User: The target is CRISPR-associated endoribonuclease Cas2 from a Leptospiraceae bacterium, and the binder is a nanobody.
Target sequence: MKNLWIISYDISNPKRLRKVAKFLEGYGTRIQESVFKVYVNDRDIEKIKWELTKKIEEIDSIFYFRFCNSCAERIQNQNPKLFQFDKDLTFRIF
Starting nanobody: QVQLQESGGGLVQPGGSLRLSCTASESSGIPDIMGWYRQISGKERELVARINLSLDITDYSDSVKGRFTITRDNTKNTVYLQMNSLKRGDTAVYYCNALLEDGFRGRLIWGQGTQVTVSS

A model of the two together, with the target as the first chain:
Amino acid sequence: MKNLWIISYDISNPKRLRKVAKFLEGYGTRIQESVFKVYVNDRDIEKIKWELTKKIEEIDSIFYFRFCNSCAERIQNQNPKLFQFDKDLTFRIF
Amino acid sequence: QVQLQESGGGLVQPGGSLRLSCTASESSGIPDIMGWYRQISGKERELVARINLSLDITDYSDSVKGRFTITRDNTKNTVYLQMNSLKRGDTAVYYCNALLEDGFRGRLIWGQGTQVTVSS
């Protein structure tokens, strides 16, 4: 079962910050400077964590927010074109 | 709250073996991702081996493949590093780490380290 995940990170080192952002671009969409959305199942989120462990240090922090689909539909954005959620993501744009 | 405790380090002759243990405290679930790193004197900390319990995969540095084996005992929240055919170049402080998941936060934590010395 796939869910919306919001991945938010606080990484002080610019080189590590860029490596994490580039990696996450392969899985989902940046919605803020250090915030990505991905639509994945539990196994795929574990793969993301596995790869990110190599790219971070002890001082760095990453949050992984899993949303139920009804909760994800209630996420609000002042610029809706930057973030839209539909549990059938293969067709939903805007 | 969660702490990692390494043990099993010591002095061993070249060609010998050691087994390192790393136990996670029980204040939060069993970490899926744990690993061993080492710091050779005067150098940066480097990966030795790591394990992902959920994905059932391991990862080894090229310098230890075939000689070192990482395993996990889920009943004890413990990861082991079996080190065989030790060389003088394996002398280092060995650190355990884990990805700690505290609620929705993932944070990397490290143990205090255990010294391994390979010398005749």
Nobody has measured binding here; every structure and effect we discuss is a structure prediction model's output. Residues are numbered straight along each chain. The first variant makes two CDR2 swaps, R50→L and N52→F. In the start, the binder's R50 hydrogen-bonds through its side chain to the backbone of the target's W50, packs against W50 and K54, and sits near K54's like charge. N52 packs on W50 as well. What happens?

Advisor: This variant is less likely to bind, by the model, so the start remains the running best. The model settles on no trustworthy pose, so any new contacts can't be read. One plausible reason is that leucine cannot replace the hydrogen bond R50's side chain makes, though the pair doesn't show which swap matters more.

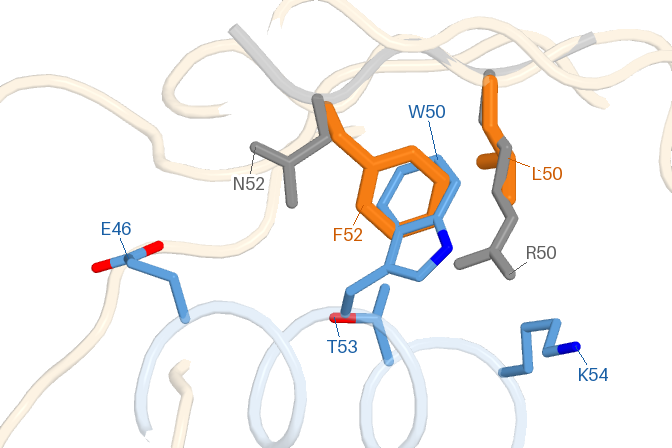
Close-up of R50→L and N52→F laid onto the earlier design's pose, with the old side chains gray, the new ones orange and the target's E46, W50, T53 and K54 blue. These views use one predicted model apiece and draw its polar contacts as dashes; a bond that most other predictions lack is treated as absent in the text.

User: Next come three CDR3 swaps on the start: F104→V, G106→A and L108→I. F104 packs on the target's F63 and F65 and pairs backbone to backbone with Y64. G106 makes a similar backbone hydrogen bond to I62, and L108 packs on I56 and E57.

Advisor: By the model, the trio is more likely to bind, and all three swaps are carried forward in the new running best. V104 keeps every contact F104 had. A106 keeps its backbone bond to I62 and now packs on Y64, while I108 leans on T53 and I56 instead of I56 and E57. Alanine's small apolar side chain probably helps by touching Y64 where glycine has nothing to offer, but the three swaps aren't separated.

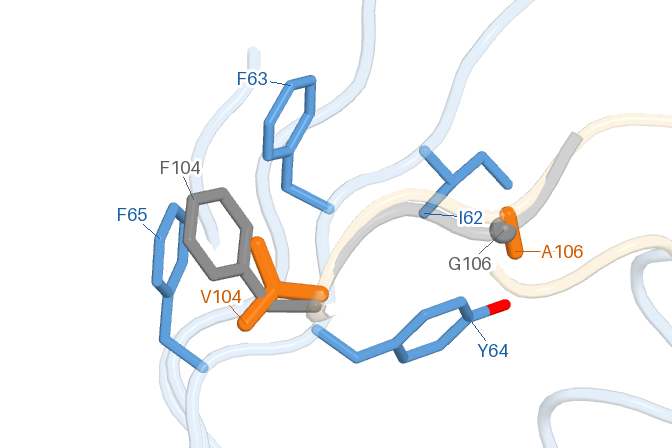
Close-up of F104→V and G106→A beside the target's I62, F63, Y64 and F65.

User: Now D32→Y in CDR1 and A106→F in CDR3. D32 lies close to the target's E46, negative facing negative. A106 has the I62 backbone bond and the Y64 packing you just described.

Advisor: That variant is much less likely to bind, by the model, and the running best stands. No reliable pose emerges, so the fate of those contacts is unknown. Size is a likely factor: both new side chains are far bulkier than the ones they replace, and position 106 lies right against the target.

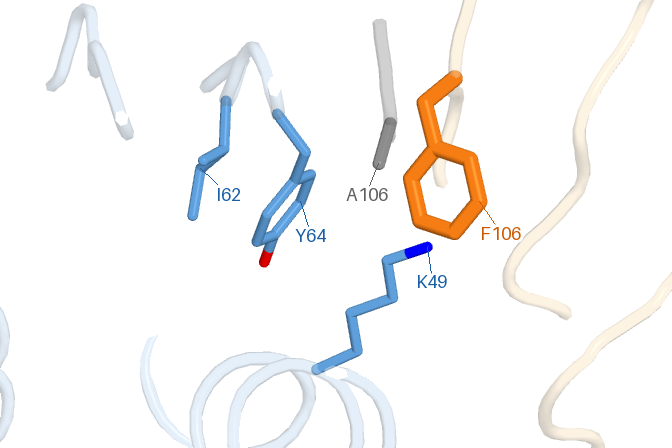
Close-up of A106→F laid onto the earlier design's pose, near the target's K49, I62 and Y64.

User: What about P31→L with D32→N, both in CDR1? P31 has no steady contact with the target, and D32 still faces E46.

Advisor: The model rates this pair more likely to bind, so L31 and N32 join the running best. L31 still reaches nothing steadily, and N32 only grazes E46. Elsewhere, I108 now packs on E57 too. The simplest inference is that asparagine removes a negative charge that sat beside E46's own, though L31's share can't be ruled out.

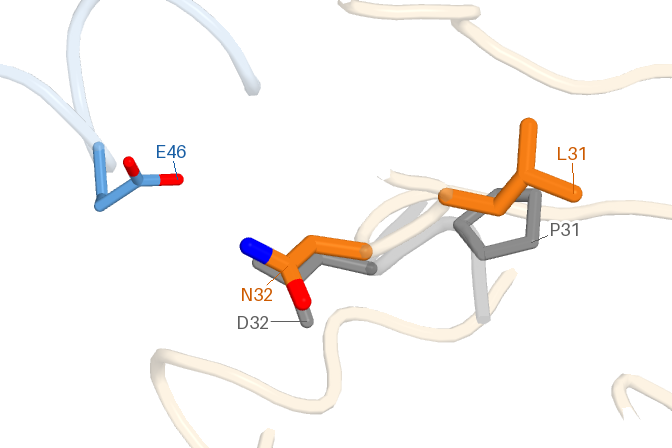
Close-up of P31→L and D32→N, with the target's E46.

User: Then three swaps in CDR3: V104→F, R105→D and R107→N. V104 packs on the target's F63, Y64 and F65 and keeps its backbone pairing with Y64. R105 packs on F63, and R107 just reaches D60.

Advisor: Less likely to bind, by the model; the running best is unchanged. F104 holds F63, F65 and the backbone pairing but loses its packing on Y64. D105 still packs on F63, N107 still only skims D60, and the binder's D59 even gains a salt bridge with K54. Perhaps the larger phenylalanine fits this spot less well than valine, but the other two swaps may contribute.

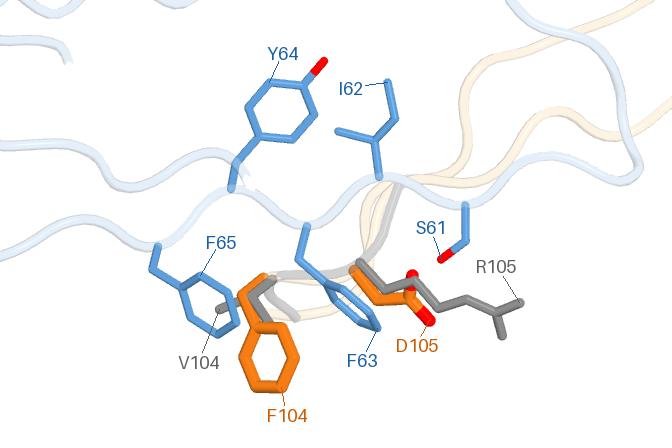
Close-up of V104→F and R105→D against the target's S61, I62, F63, Y64 and F65.

User: Consider D59→L in CDR2 and I108→P in CDR3. D59 packs on the target's W50; I108 packs on T53, I56 and E57.

Advisor: Here the variant is much less likely to bind, by the model, and neither swap is kept. There is no dependable pose to inspect. Proline's rigid ring may not suit the CDR3 loop at 108, but losing D59's charge could matter as well.

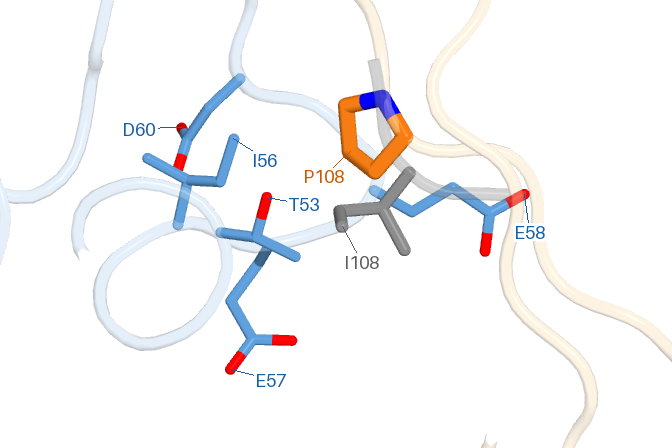
Close-up of I108→P near the target's T53, I56, E57, E58 and D60.

User: Two conservative-looking swaps: S54→T in CDR2 and L99→V in CDR3. S54 packs on the target's E46, while L99 has only light contact with K49, T53 and I56.

Advisor: By the model, this variant is much less likely to bind, so S54 and L99 stay. Its pose is too uncertain to compare. Both changes are small, and the old contacts don't explain so large a drop.

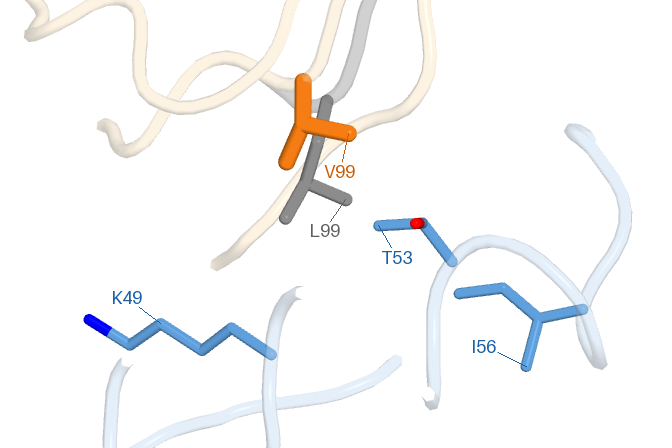
Close-up of L99→V with the target's K49, T53 and I56.

User: N52→L in CDR2 is paired with D102→E in CDR3. N52 packs on the target's W50; D102 has no steady contact.

Advisor: The variant is more likely to bind, by the model, and L52 and E102 enter the running best. L52 still packs on W50, and E102 still touches nothing steadily. Around them, N32 now hydrogen-bonds to E46, while S54 and L55 stop packing on it. Leucine's apolar side chain probably suits the aromatic W50 better than polar asparagine, though E102 came along with it.

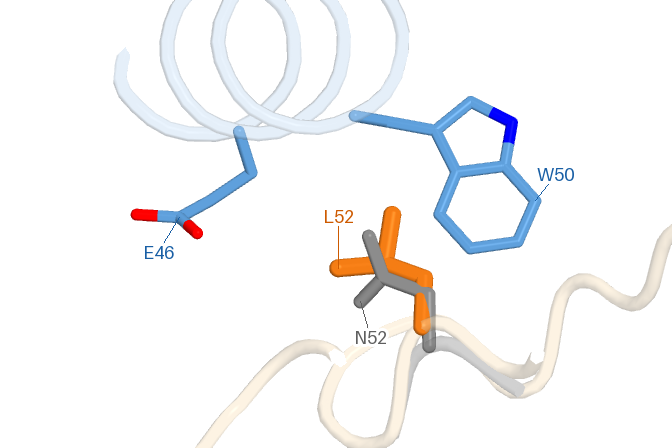
Close-up of N52→L by the target's E46 and W50.

User: How do I51→F in CDR2 and V104→L in CDR3 fare? I51 brushes the target's W50, and V104 has the packing on F63, Y64 and F65 plus the backbone bond to Y64.

Advisor: This pair is less likely to bind, by the model, leaving the running best as it was. F51 still only brushes W50. L104 keeps F63, F65 and the backbone bond but gives up packing on Y64, while L55 regains E46. As with phenylalanine at 104, a side chain larger than valine may fit less well, though F51 could also play a part.

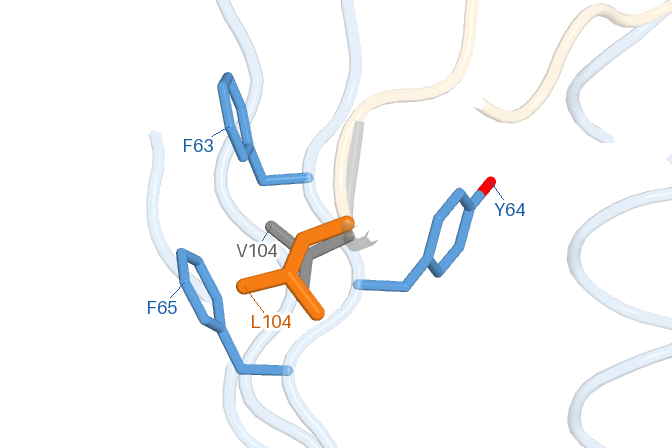
Close-up of V104→L with the target's F63, Y64 and F65.

User: Three swaps next: L55→K and I57→S in CDR2, and L99→R in CDR3. L55 packs on the target's R43, I57 on W50, and L99 lightly touches K49, T53 and I56.

Advisor: Much less likely to bind, by the model, and none is retained. The pose is not one to trust. Charge offers a reasonable explanation: K55 and R99 would bring positive groups near the target's positive R43 and K49. The effect of I57→S can't be separated from theirs.

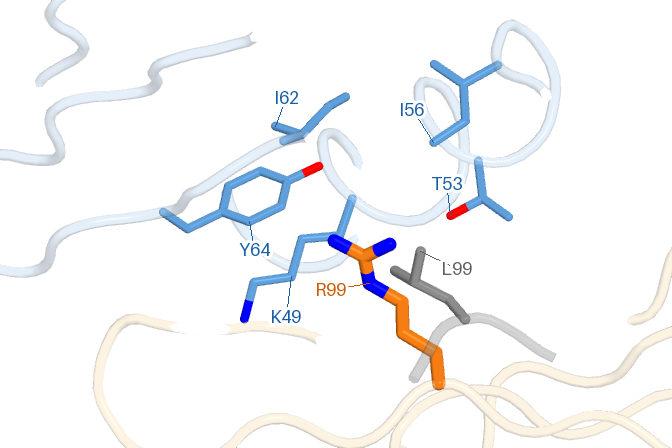
Close-up of L99→R near the target's K49, T53, I56, I62 and Y64.

User: In CDR3, E101→Q and I108→K. E101 forms a salt bridge with the target's K49 and packs on it, despite lying near the like-charged E46. I108 packs on I56 and E57.

Advisor: The model makes this variant less likely to bind, so both original residues remain. Q101 merely grazes K49 and Y64. K108 gains side-chain hydrogen bonds to the backbone of T53 and I56 and packs on T53, I56 and E57; L99 also packs on T53. Those gains evidently don't make up the difference, perhaps because neutral glutamine cannot form the salt bridge to K49.

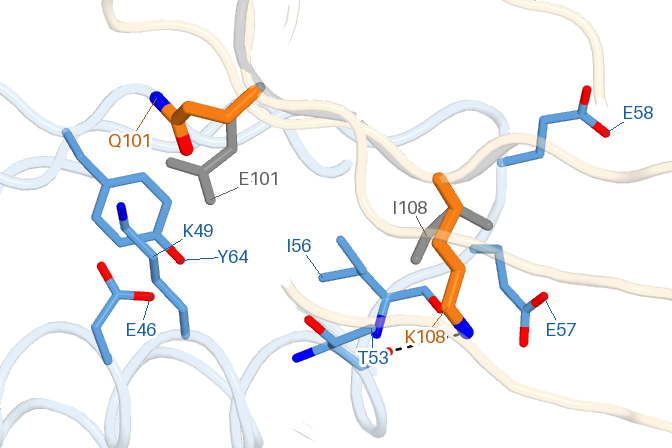
Close-up of E101→Q and I108→K around the target's E46, K49, T53, I56, E57, E58 and Y64.

User: And E101→I with I108→L, starting from those same contacts?

Advisor: By the model, it is much less likely to bind, and the running best holds. I101 has no steady contact with the target, and the binder's I33 no longer packs on K49. L108 retains I56 and E57, and S54 picks up a hydrogen bond to E46. Losing the charge that pairs with K49 is again the likeliest reason, though I108→L isn't tested alone.

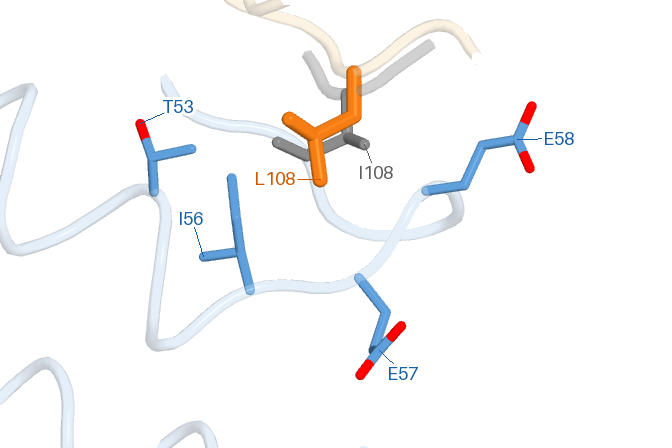
Close-up of I108→L with the target's T53, I56, E57 and E58.

User: L52→K in CDR2 joins E101→D in CDR3. L52 packs on the target's W50, and E101 still has its salt bridge to K49.

Advisor: This one is much less likely to bind, by the model; L52 and E101 are kept. No pose is firm enough to show what the new residues touch. Aspartate keeps the charge but is shorter, so it may reach K49 less well. Lysine at 52 may be equally to blame.

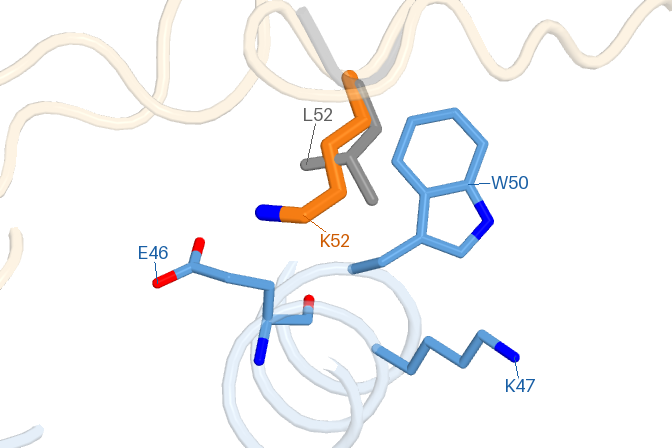
Close-up of L52→K laid onto the earlier design's pose, by the target's E46, K47 and W50.

User: Now L52→R and S54→H, both in CDR2. L52 packs on W50, and S54 just touches E46.

Advisor: Again the variant is much less likely to bind, by the model, and is set aside. The modelled pose is unreliable. Arginine swaps an apolar side chain for a long, charged one against W50, which may be the problem, but H54 changes at the same time.

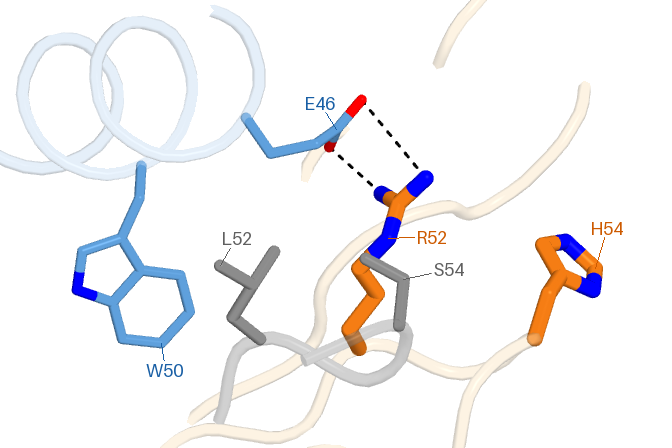
Close-up of L52→R and S54→H near the target's E46 and W50.

User: M34→W in CDR1 goes with L99→N in CDR3. M34 has no steady contact with the target; L99 skims K49, T53 and I56.

Advisor: The variant is about as likely to bind, by the model, so the running best doesn't change. W34 still makes no steady contact, and N99 skims only T53. The contacts don't show why this pair is tolerated when V99, alongside T54, fares so badly.

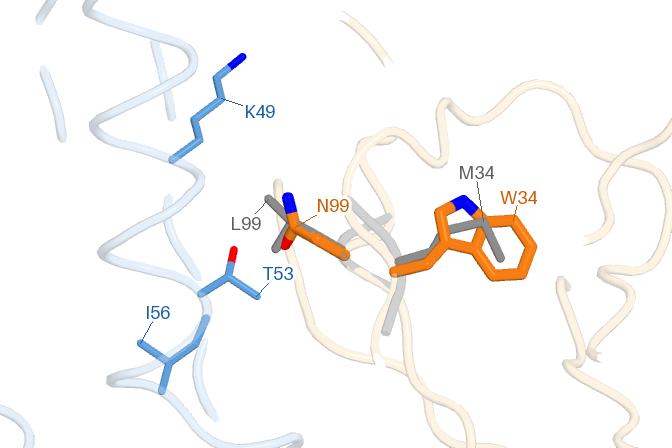
Close-up of M34→W and L99→N with the target's K49, T53 and I56.

User: What about L52→F and L55→Y in CDR2, plus R105→S in CDR3? Those residues pack on the target's W50, R43 and F63 respectively.

Advisor: Much less likely to bind, by the model, so all three swaps are dropped. The pose can't be relied on. Two bulky aromatic side chains in place of leucines may be too large for this part of the interface, but S105 also gives up arginine's long side chain.

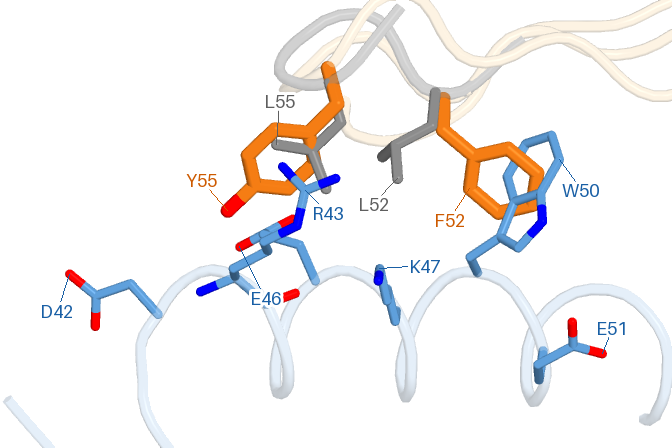
Close-up of L52→F and L55→Y laid onto the earlier design's pose, around the target's D42, R43, E46, K47, W50 and E51.

User: Which design is best overall, and what does this target want from a binder?

Advisor: The best is the variant that brought in L52 and E102, built on the CDR1 and CDR3 swaps before it. The model gives it a confident pose and rates it far more likely to bind than the start.
Final nanobody: QVQLQESGGGLVQPGGSLRLSCTASESSGILNIMGWYRQISGKERELVARILLSLDITDYSDSVKGRFTITRDNTKNTVYLQMNSLKRGDTAVYYCNALLEEGVRARIIWGQGTQVTVSS

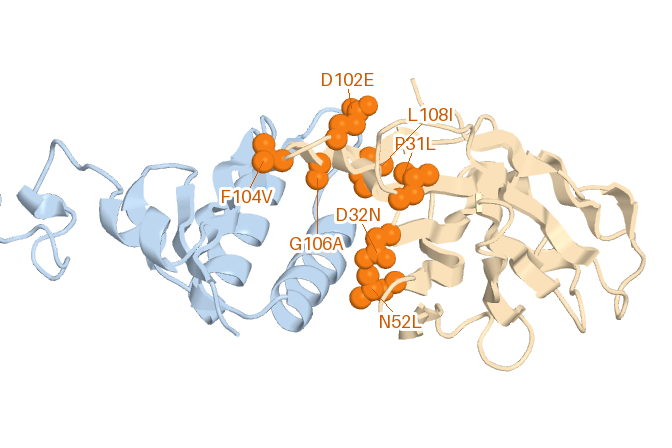
The whole final complex, with the target pale blue, the binder pale orange and the side chains that differ from the start as orange spheres.

User: So which positions matter, and what should each hold?

Advisor: Every variant changes at least two residues, so these are leanings in the predictions, not isolated effects.

In CDR3, they favor a compact apolar residue at 104 against the target's F63, Y64 and F65: valine does better than phenylalanine or leucine in the sets tried. At 106, alanine fits beside Y64, while phenylalanine appears in a failure. Isoleucine at 108 suits I56 and E57; proline, lysine and leucine there all come in weaker variants. Keep glutamate at 101 for K49, since glutamine, isoleucine and aspartate all feature in losing sets.

In CDR2, W50 is the centerpiece. Leucine at 52 is favored over asparagine, while lysine, arginine and phenylalanine all accompany losses. R50, I57 and D59 also touch W50 and are best left alone, as is L55 by R43. In CDR1, asparagine at 32 suits E46 better than aspartate.

Avoid, then, extra bulk at 104 and 106, negative charge at 32 facing E46, and positive charge at 52 or 55. Be wary at 54 and 99 too, where even modest swaps accompany large predicted losses that the contacts don't explain.